# Reshaping a Minibinder Against Mpv17

How can a small helical protein grip a surface where greasy side chains and prolines lie among charged groups? This site on Mpv17, a mitochondrial inner membrane protein from Caenorhabditis, posed that problem: covering nonpolar surface is favorable, but stripping water from a polar group is costly unless it finds a new partner.

Target sequence: MSFINRILHRYPLPTKMFLAGTIAAGGDIFTQLLEKQSEWNYKRTARFFTLATFFTVPVLNIWHKKVLERIFYKNNMHKTVFLRVFLDQLIFSPLIMAGILMNLRVLEGFSISQSYEKMKKQWFQLYLTSLTFLPAIQFINFYFIPPIYRILLLQFVAFFWNSYLSWKTQKKIEN

Starting binder, 72 residues: QKKLKFKKILLILNLIQGIPPGEAVEIVEFEIKLAKKSGMSKEDKKEIEEMKAIVAKYYGYKSYDELKKALN

A model of the two together, with the target as the first chain:
């Protein structure tokens, strides 16, 4: 308990990075189990871990600190939550989704030009998918989940989102 | 009481997600209310004071009361 608390207080960014990387890796492993692969593709899992740990979380941390933490209406938590969800879904989500796809394809060994073309094919569908349910989940989390458990819902959703992302981006298209 | 120890870990996880200080205070105040309803034991009071200290320290305040005053 005391040791864990010291690490969390002193090293919040490394803790976020490791947690998110683990959840992303778990999501990919879950997807590989559902695909009934005969062998575990650990390189694929490692790519999702690396992406979450070294790209997604650093960028998200900057977004939270420079934008979302500055948005606070002391007497109107509804307005605060709405505006943060709005900025997340309309500004940050499309940008981070494009970045995630670019980095994923580069990690798979494609050139930057090839990665850009592949990113364009999937970017909007992935963004629209997130837009259909993530704002609703954030709304449910704020209004119906006891405040201290809100993190658990977010991590639960993050696991399945990473599983979906793995399924959607790693699916072979033979046309 | 064992729930409050686990809840300290959850509190820290919420803080590192980047919640605003007002939401962090909301979490602590909600847990104080729950602890009062189930009978505030000596262990409950200790754990709640630790939660207050965690939140105050995270946002850079000397005490939880100073954090609450800044939010008013």
């Amino acid at each position: 308990m005391s040791f864990i608390n010291r690490i969390l207080h002193r090293y919040p960014l490394p803790t976020k990075m490791f947690l998110a990387g683990t959840i992303a890796a778990g999501g990919d492993i879950f997807t590989q189990l559902l695909e009934k692969q005969s062998e575990w593709n650990y390189k694929r899992t490692a790519r999702f871990f690396t992406l979450a740990t070294f790209f997604t979380v650093p960028v998200l941390n900057i977004w939270h600190k420079k934008v979302l933490e500055r948005i606070f209406y002391k007497n109107n938590m509804h307005k605060t939550v709405f505006l943060r969800v709005f900025l997340d879904q309309l500004i940050f989500s499309p940008l981070i989704m494009a970045g995630i796809l670019m980095n994923l394809r580069v990690l798979e060994g494609f050139s930057i030009s090839q990665s850009y073309e592949k990113m364009k094919k999937q970017w909007f569908q992935l963004y629209l998918t997130s837009l259909t349910f993530l704002p609703a989940i954030q709304f449910i989390n704020f209004y119906f989940i006891p405040p201290i458990y809100r993190i658990l819902l977010l991590q639960f959703v993050a696991f399945f989102w990473n599983s979906y992302l793995s399924w959607k981006t790693q699916k072979k298209i033979e046309n | 009481q064992k729930k409050l120890k686990f809840k300290k870990i959850l509190l820290i996880l919420n803080l590192i997600q980047g919640i605003p200080p007002g939401e962090a205070v909301e979490i602590v105040e909600f847990e104080i209310k729950l602890a009062k309803k189930s009978g505030m034991s000596k262990e409950d009071k200790k754990e709640i004071e630790e939660m207050k200290a965690i939140v105050a320290k995270y946002y850079g305040y000397k005490s939880y009361d100073e954090l609450k005053k800044a939010l008013n």

Every structure and outcome here was computed, and none was measured. A script chose the changes, making each mutant from the best sequence so far, called the working design.

## 1. Leu10Arg/Ile16Val/Phe30Glu/Glu31Asp

In the binder's first helix, Leu10 lay against target Ile148, Tyr149, Ile151 and Leu152, while Ile16 met target Pro12, Thr15 and Lys16. In its second, Phe30 covered target Pro146 and Pro147, and Glu31 touched target Ile148.

Together, the changes were predicted to impair binding severely. No reliable bound structure emerged. Placing charges against nonpolar surface was a likely cause, though no single change could be blamed.

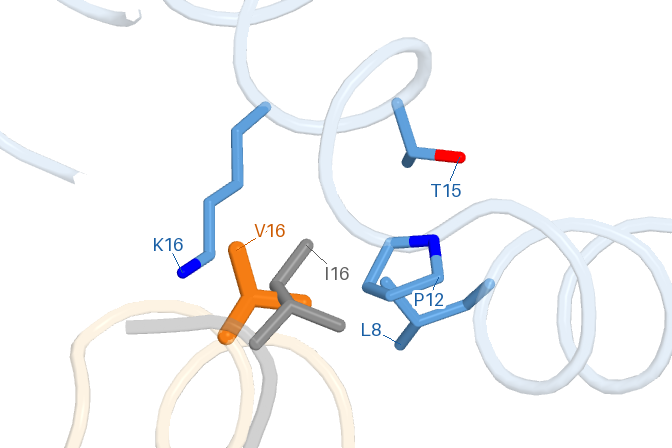
Ile16Val near target Leu8, Pro12, Thr15 and Lys16, with the old side chain gray, the new one orange and target residues blue. Here and below, any dashes link polar atoms that lie close in one sampled model; some don't hold up in repeat predictions, and the text doesn't count them.

## 2. Phe30Trp/Glu31Met

Binder Phe30 and Glu31 rested side by side on the target stretch from Pro146 to Ile148. Replacing both was expected to hurt badly. The binder could not be placed with confidence, so contacts could not show which change was responsible.

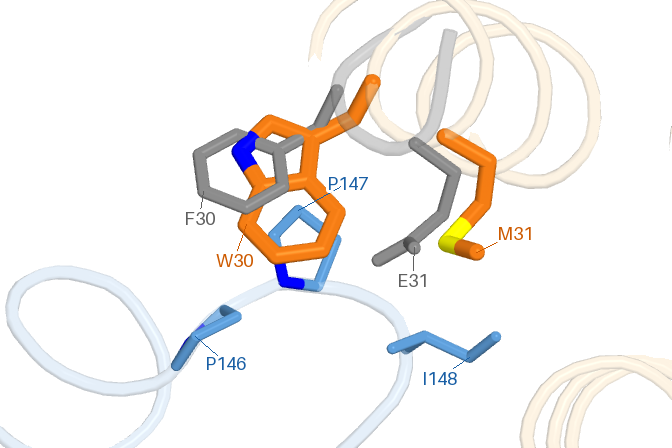
Phe30Trp/Glu31Met beside target Pro146, Pro147 and Ile148.

## 3. Lys7Arg/Leu11Phe

On the first helix, Lys7 leaned on target Ile148, which Leu11 only grazed. This pair of changes was predicted to impair binding, and the mutant's placement was uncertain. The bulkier side chains may have fitted poorly around that isoleucine.

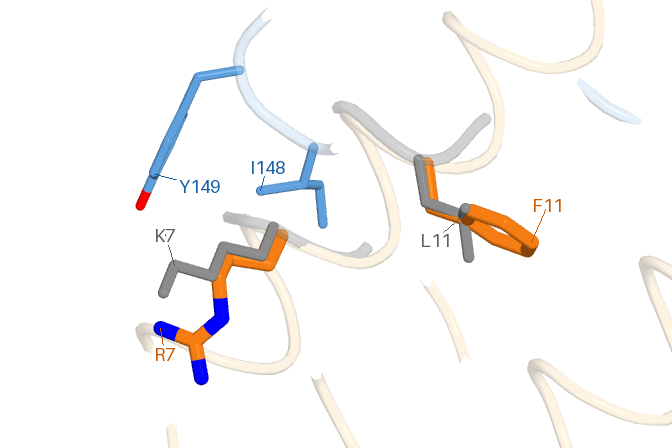
Lys7Arg/Leu11Phe near target Ile148 and Tyr149.

## 4. Glu23Thr/Glu26Gln/Met51Asp/Asn72Ile

Second-helix Glu23 and Glu26 both formed salt bridges with target Arg150. Third-helix Met51 brushed target Ile148, and the backbone of terminal Asn72 hydrogen-bonded to target Lys74.

The combination was expected to hurt greatly, and it yielded no dependable complex. Removing both of the arginine's acidic partners was one plausible reason; adding a charge near target Ile148 was another.

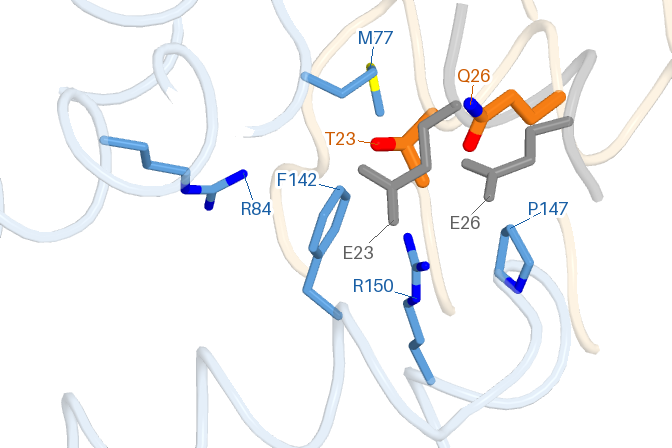
Glu23Thr/Glu26Gln with target Met77, Arg84, Pro147 and Arg150.

## 5. Asn14Trp

First-helix Asn14 hydrogen-bonded to the backbone of target Ile148 and touched target Ile151. Tryptophan was predicted to leave binding about the same, and was not kept.

It bonded to the backbones of target Pro147 and Ile148 and lay against target Arg150 and Ile151. Binder Ile16 and Gln17 traded some contacts for others, so rearrangement nearby may have offset any gain.

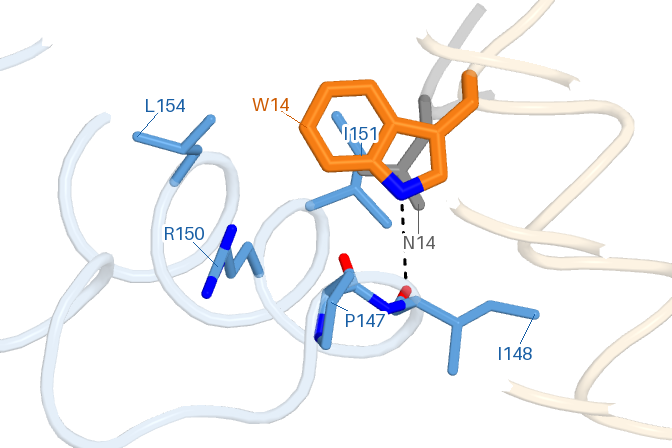
Asn14Trp among target Pro147, Ile148, Arg150 and Ile151.

## 6. Leu10Pro

Binder Leu10 sat in the patch formed by target Ile148, Tyr149, Ile151 and Leu152. Proline alone was predicted to impair binding drastically. No trustworthy binding arrangement remained. Proline lacks both leucine's reach and a backbone amide hydrogen, so it probably compromised the packing and the helix together.

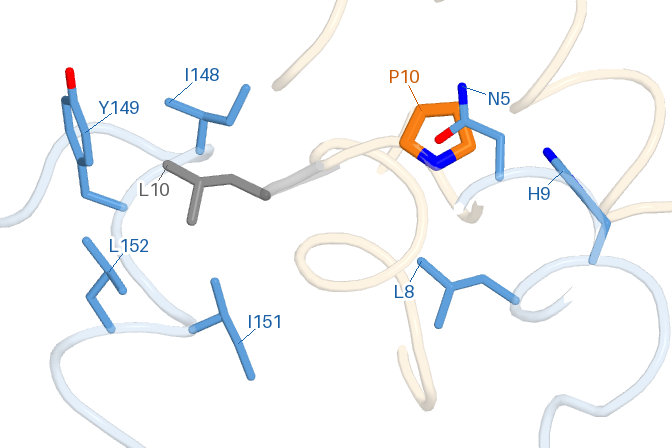
Leu10Pro, overlaid on the earlier design's pose, near target Ile148, Tyr149, Ile151 and Leu152.

## 7. Leu10Asp/Leu11Tyr

Binder Leu10 occupied that same patch, with Leu11 at its edge by target Ile148. These changes were expected to hurt severely, and left the binder's position unresolved. A short, charged aspartate probably suited the greasy surface poorly, although the tyrosine may have contributed.

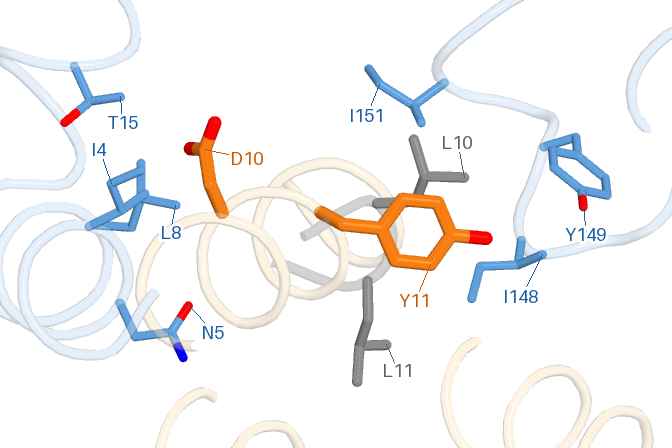
Leu10Asp/Leu11Tyr, superimposed on the earlier design's pose, near target Ile148, Tyr149 and Ile151.

## 8. Asn14Gln/Phe30Trp

Binder Asn14 held the backbone of target Ile148, while Phe30 covered target Pro146 and Pro147. The pair of changes was predicted to improve binding, and this mutant became the working design.

Gln14 reached the backbones of both target Pro147 and Ile148, and Trp30 stayed on the prolines. The extra hydrogen bond or the broader ring could have helped, though Trp14 had made similar bonds without benefit. Tryptophan's acceptance at position 30 also cast suspicion on Glu31Met in mutant 2.

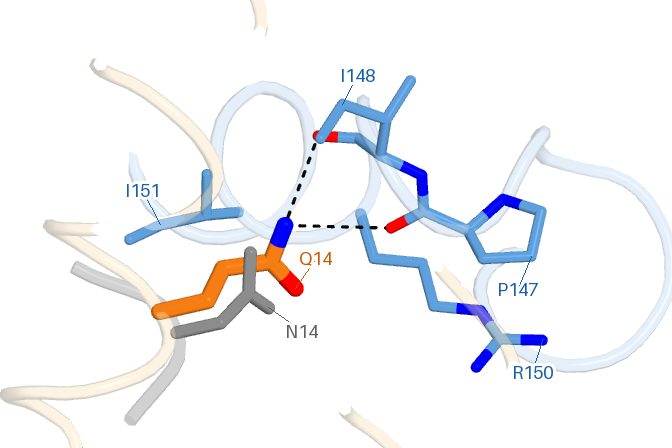
Asn14Gln beside target Pro147, Ile148, Arg150 and Ile151.

## 9. Ile9Met

Ile9, in the binder's first helix, had no persistent contact with the target. Methionine was expected to help and was carried forward.

It made no lasting contact either. Elsewhere, binder Ile12 gained target Asn5 and binder Pro21 gained target Tyr73. The effect may have been indirect; the contacts gave no clear explanation.

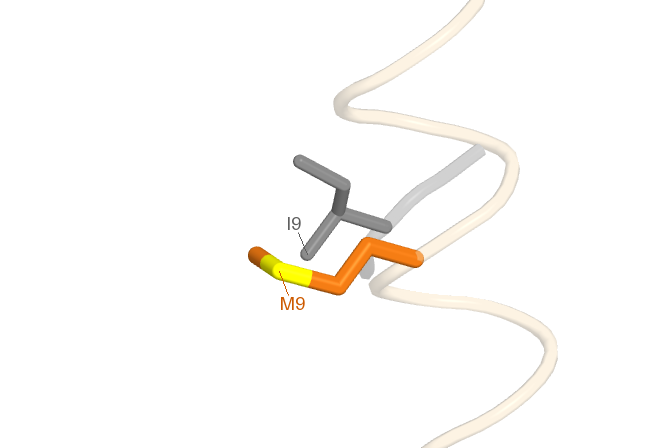
Ile9Met, with no target residue close enough to be drawn.

## 10. Lys7Ile/Leu10Met/Gln14Asn/Gln17Leu

Along the first helix, Lys7, Leu10 and Gln14 all engaged target Ile148, while Gln17 lightly touched target Lys16, Leu19, His64 and Ile151. Changing all four was predicted to impair binding sharply.

The binder shifted. Leu17 settled on target Leu19 and Ile151, but Ile7 made only glancing contact, Met10 missed target Ile151, and Asn14 lacked the bond to target Pro147. Fit seemingly mattered more than added greasiness.

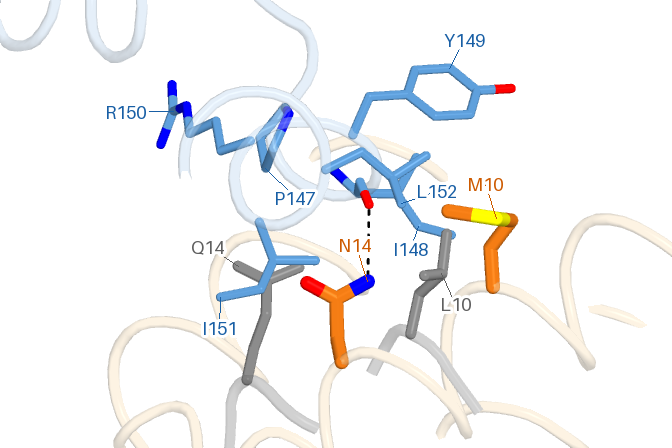
Leu10Met/Gln14Asn against the target segment from Pro147 to Leu152.

## 11. Lys5Glu/Ile16Ala

Near the first helix's start, Lys5 had no regular partner. Binder Ile16 touched target Pro12 and Thr15, its backbone bonding to target Lys16. These changes were predicted to improve binding and joined the working design.

Glu5 met target Met1 and hydrogen-bonded to target Ser2 and Asn5. Ala16 still touched the proline and threonine, and the backbone of binder Ile54 gained a bond to target His9. The new polar network plausibly contributed, although neither change was tested alone.

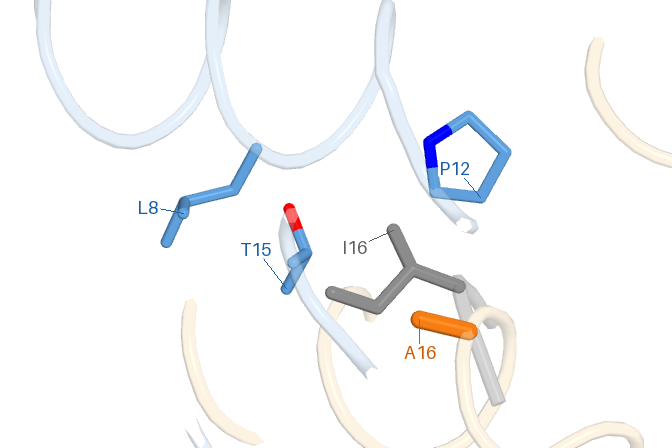
Ile16Ala near target Leu8, Pro12 and Thr15.

## 12. Gln17Asn/Trp30Pro

Binder Gln17 skimmed several target residues, including His64, and binder Trp30 rested on target Pro147. This pairing of changes was expected to hurt greatly.

Asn17 remained loosely engaged, while Pro30 hardly reached target Pro147, which binder Glu26 also lost. Exchanging an aromatic ring for a helix-disrupting residue seemed the likelier cause.

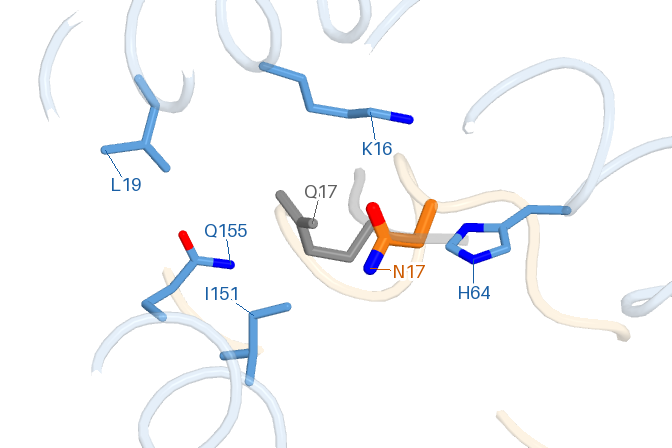
Gln17Asn among target Lys16, Leu19, His64, Ile151 and Gln155.

## 13. Gly18Lys/Ile54Thr

Loop residue Gly18 just reached target Leu68, and third-helix Ile54 contacted target Met1 and His9. The changes were predicted to impair binding.

Lys18 found target His64, but Thr54 disengaged, binder Lys57 lost target His9, and binder Glu23 lost its bridge to target Arg150. A looser third helix may have outweighed the gains.

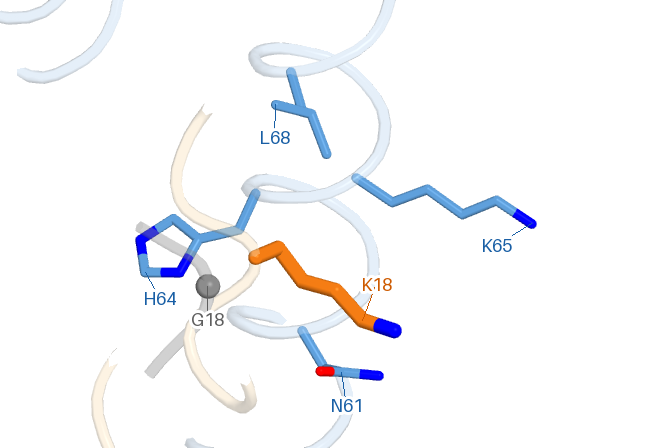
Gly18Lys near target Asn61, His64, Lys65 and Leu68.

## 14. Leu4Met/Pro20Met/Leu34Glu/Ile48Leu

Pro20, in the loop after the first helix, lay on target Phe72. Binder Leu4, Leu34 and Ile48, all helical, had no consistent target contact. The set was expected to help, and all four changes were retained.

Only Met20 engaged the target, at Leu68 and Glu69. Its flexible side chain may have seated the loop better, though the others could have acted through the binder's fold. Binder Glu23 again lost its bridge to target Arg150, suggesting that this bridge was dispensable.

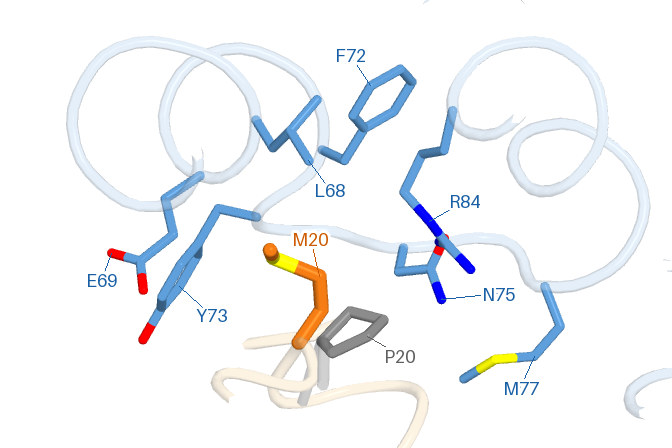
Pro20Met with target Leu68, Glu69, Phe72 and Tyr73.

## 15. Leu13Lys/Glu31Val

First-helix Leu13 grazed target Leu8, Thr15 and Ile151, while binder Glu31 touched target Ile148. Replacing them was predicted to impair binding severely.

Lys13 touched target Leu8 and hydrogen-bonded to target Gln155, and Val31 stayed on the isoleucine, but binder Glu5 lost several contacts. Partly burying a lysine may have been costly, as may losing Glu31.

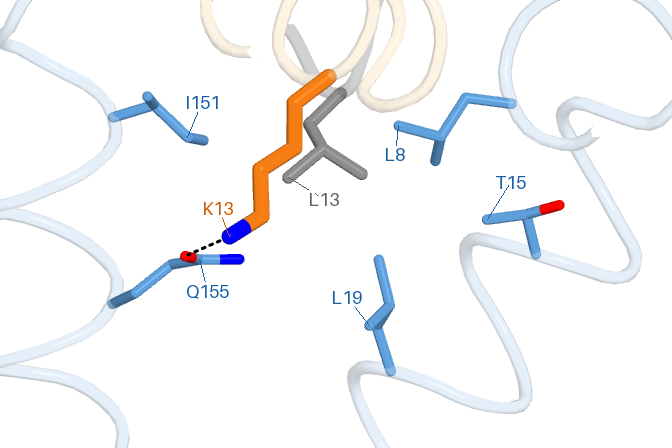
Leu13Lys among target Leu8, Thr15, Leu19, Ile151 and Gln155.

## The resulting design

Mutant 14 was the best overall, with far better predicted binding than the start and a confidently modelled interface. It carried Leu4Met/Lys5Glu/Ile9Met/Asn14Gln/Ile16Ala/Pro20Met/Phe30Trp/Leu34Glu/Ile48Leu.

Final sequence: QKKMEFKKMLLILQLAQGIMPGEAVEIVEWEIKEAKKSGMSKEDKKELEEMKAIVAKYYGYKSYDELKKALN

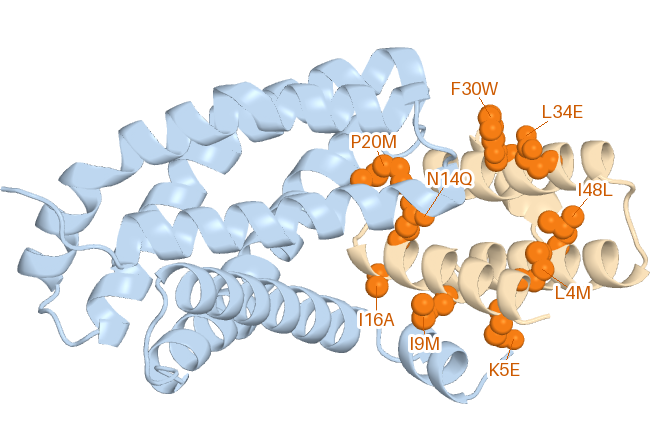
The final complex, with the target pale blue, the binder pale orange and side chains that differ from the start as orange spheres.

## What this target wants

The predictions favored a close fit around target residues 146 to 152. On the binder, that meant leucine at 10 for the nonpolar patch, glutamine at 14 for the target's backbone, an aromatic ring at 30 over the prolines, and glutamate at 26 facing target Arg150.

Around this core, they favored binder Glu5 for hydrogen bonds, Met9, a small Ala16, a flexible Met20, and Ile54 against target His9. Only Met9 showed its benefit as a lone change.

They disfavored proline or charge at binder positions 10 and 30. Every mutant that replaced binder Lys7 or Glu31 also fared worse, though always alongside other changes, so keeping both was the safer reading.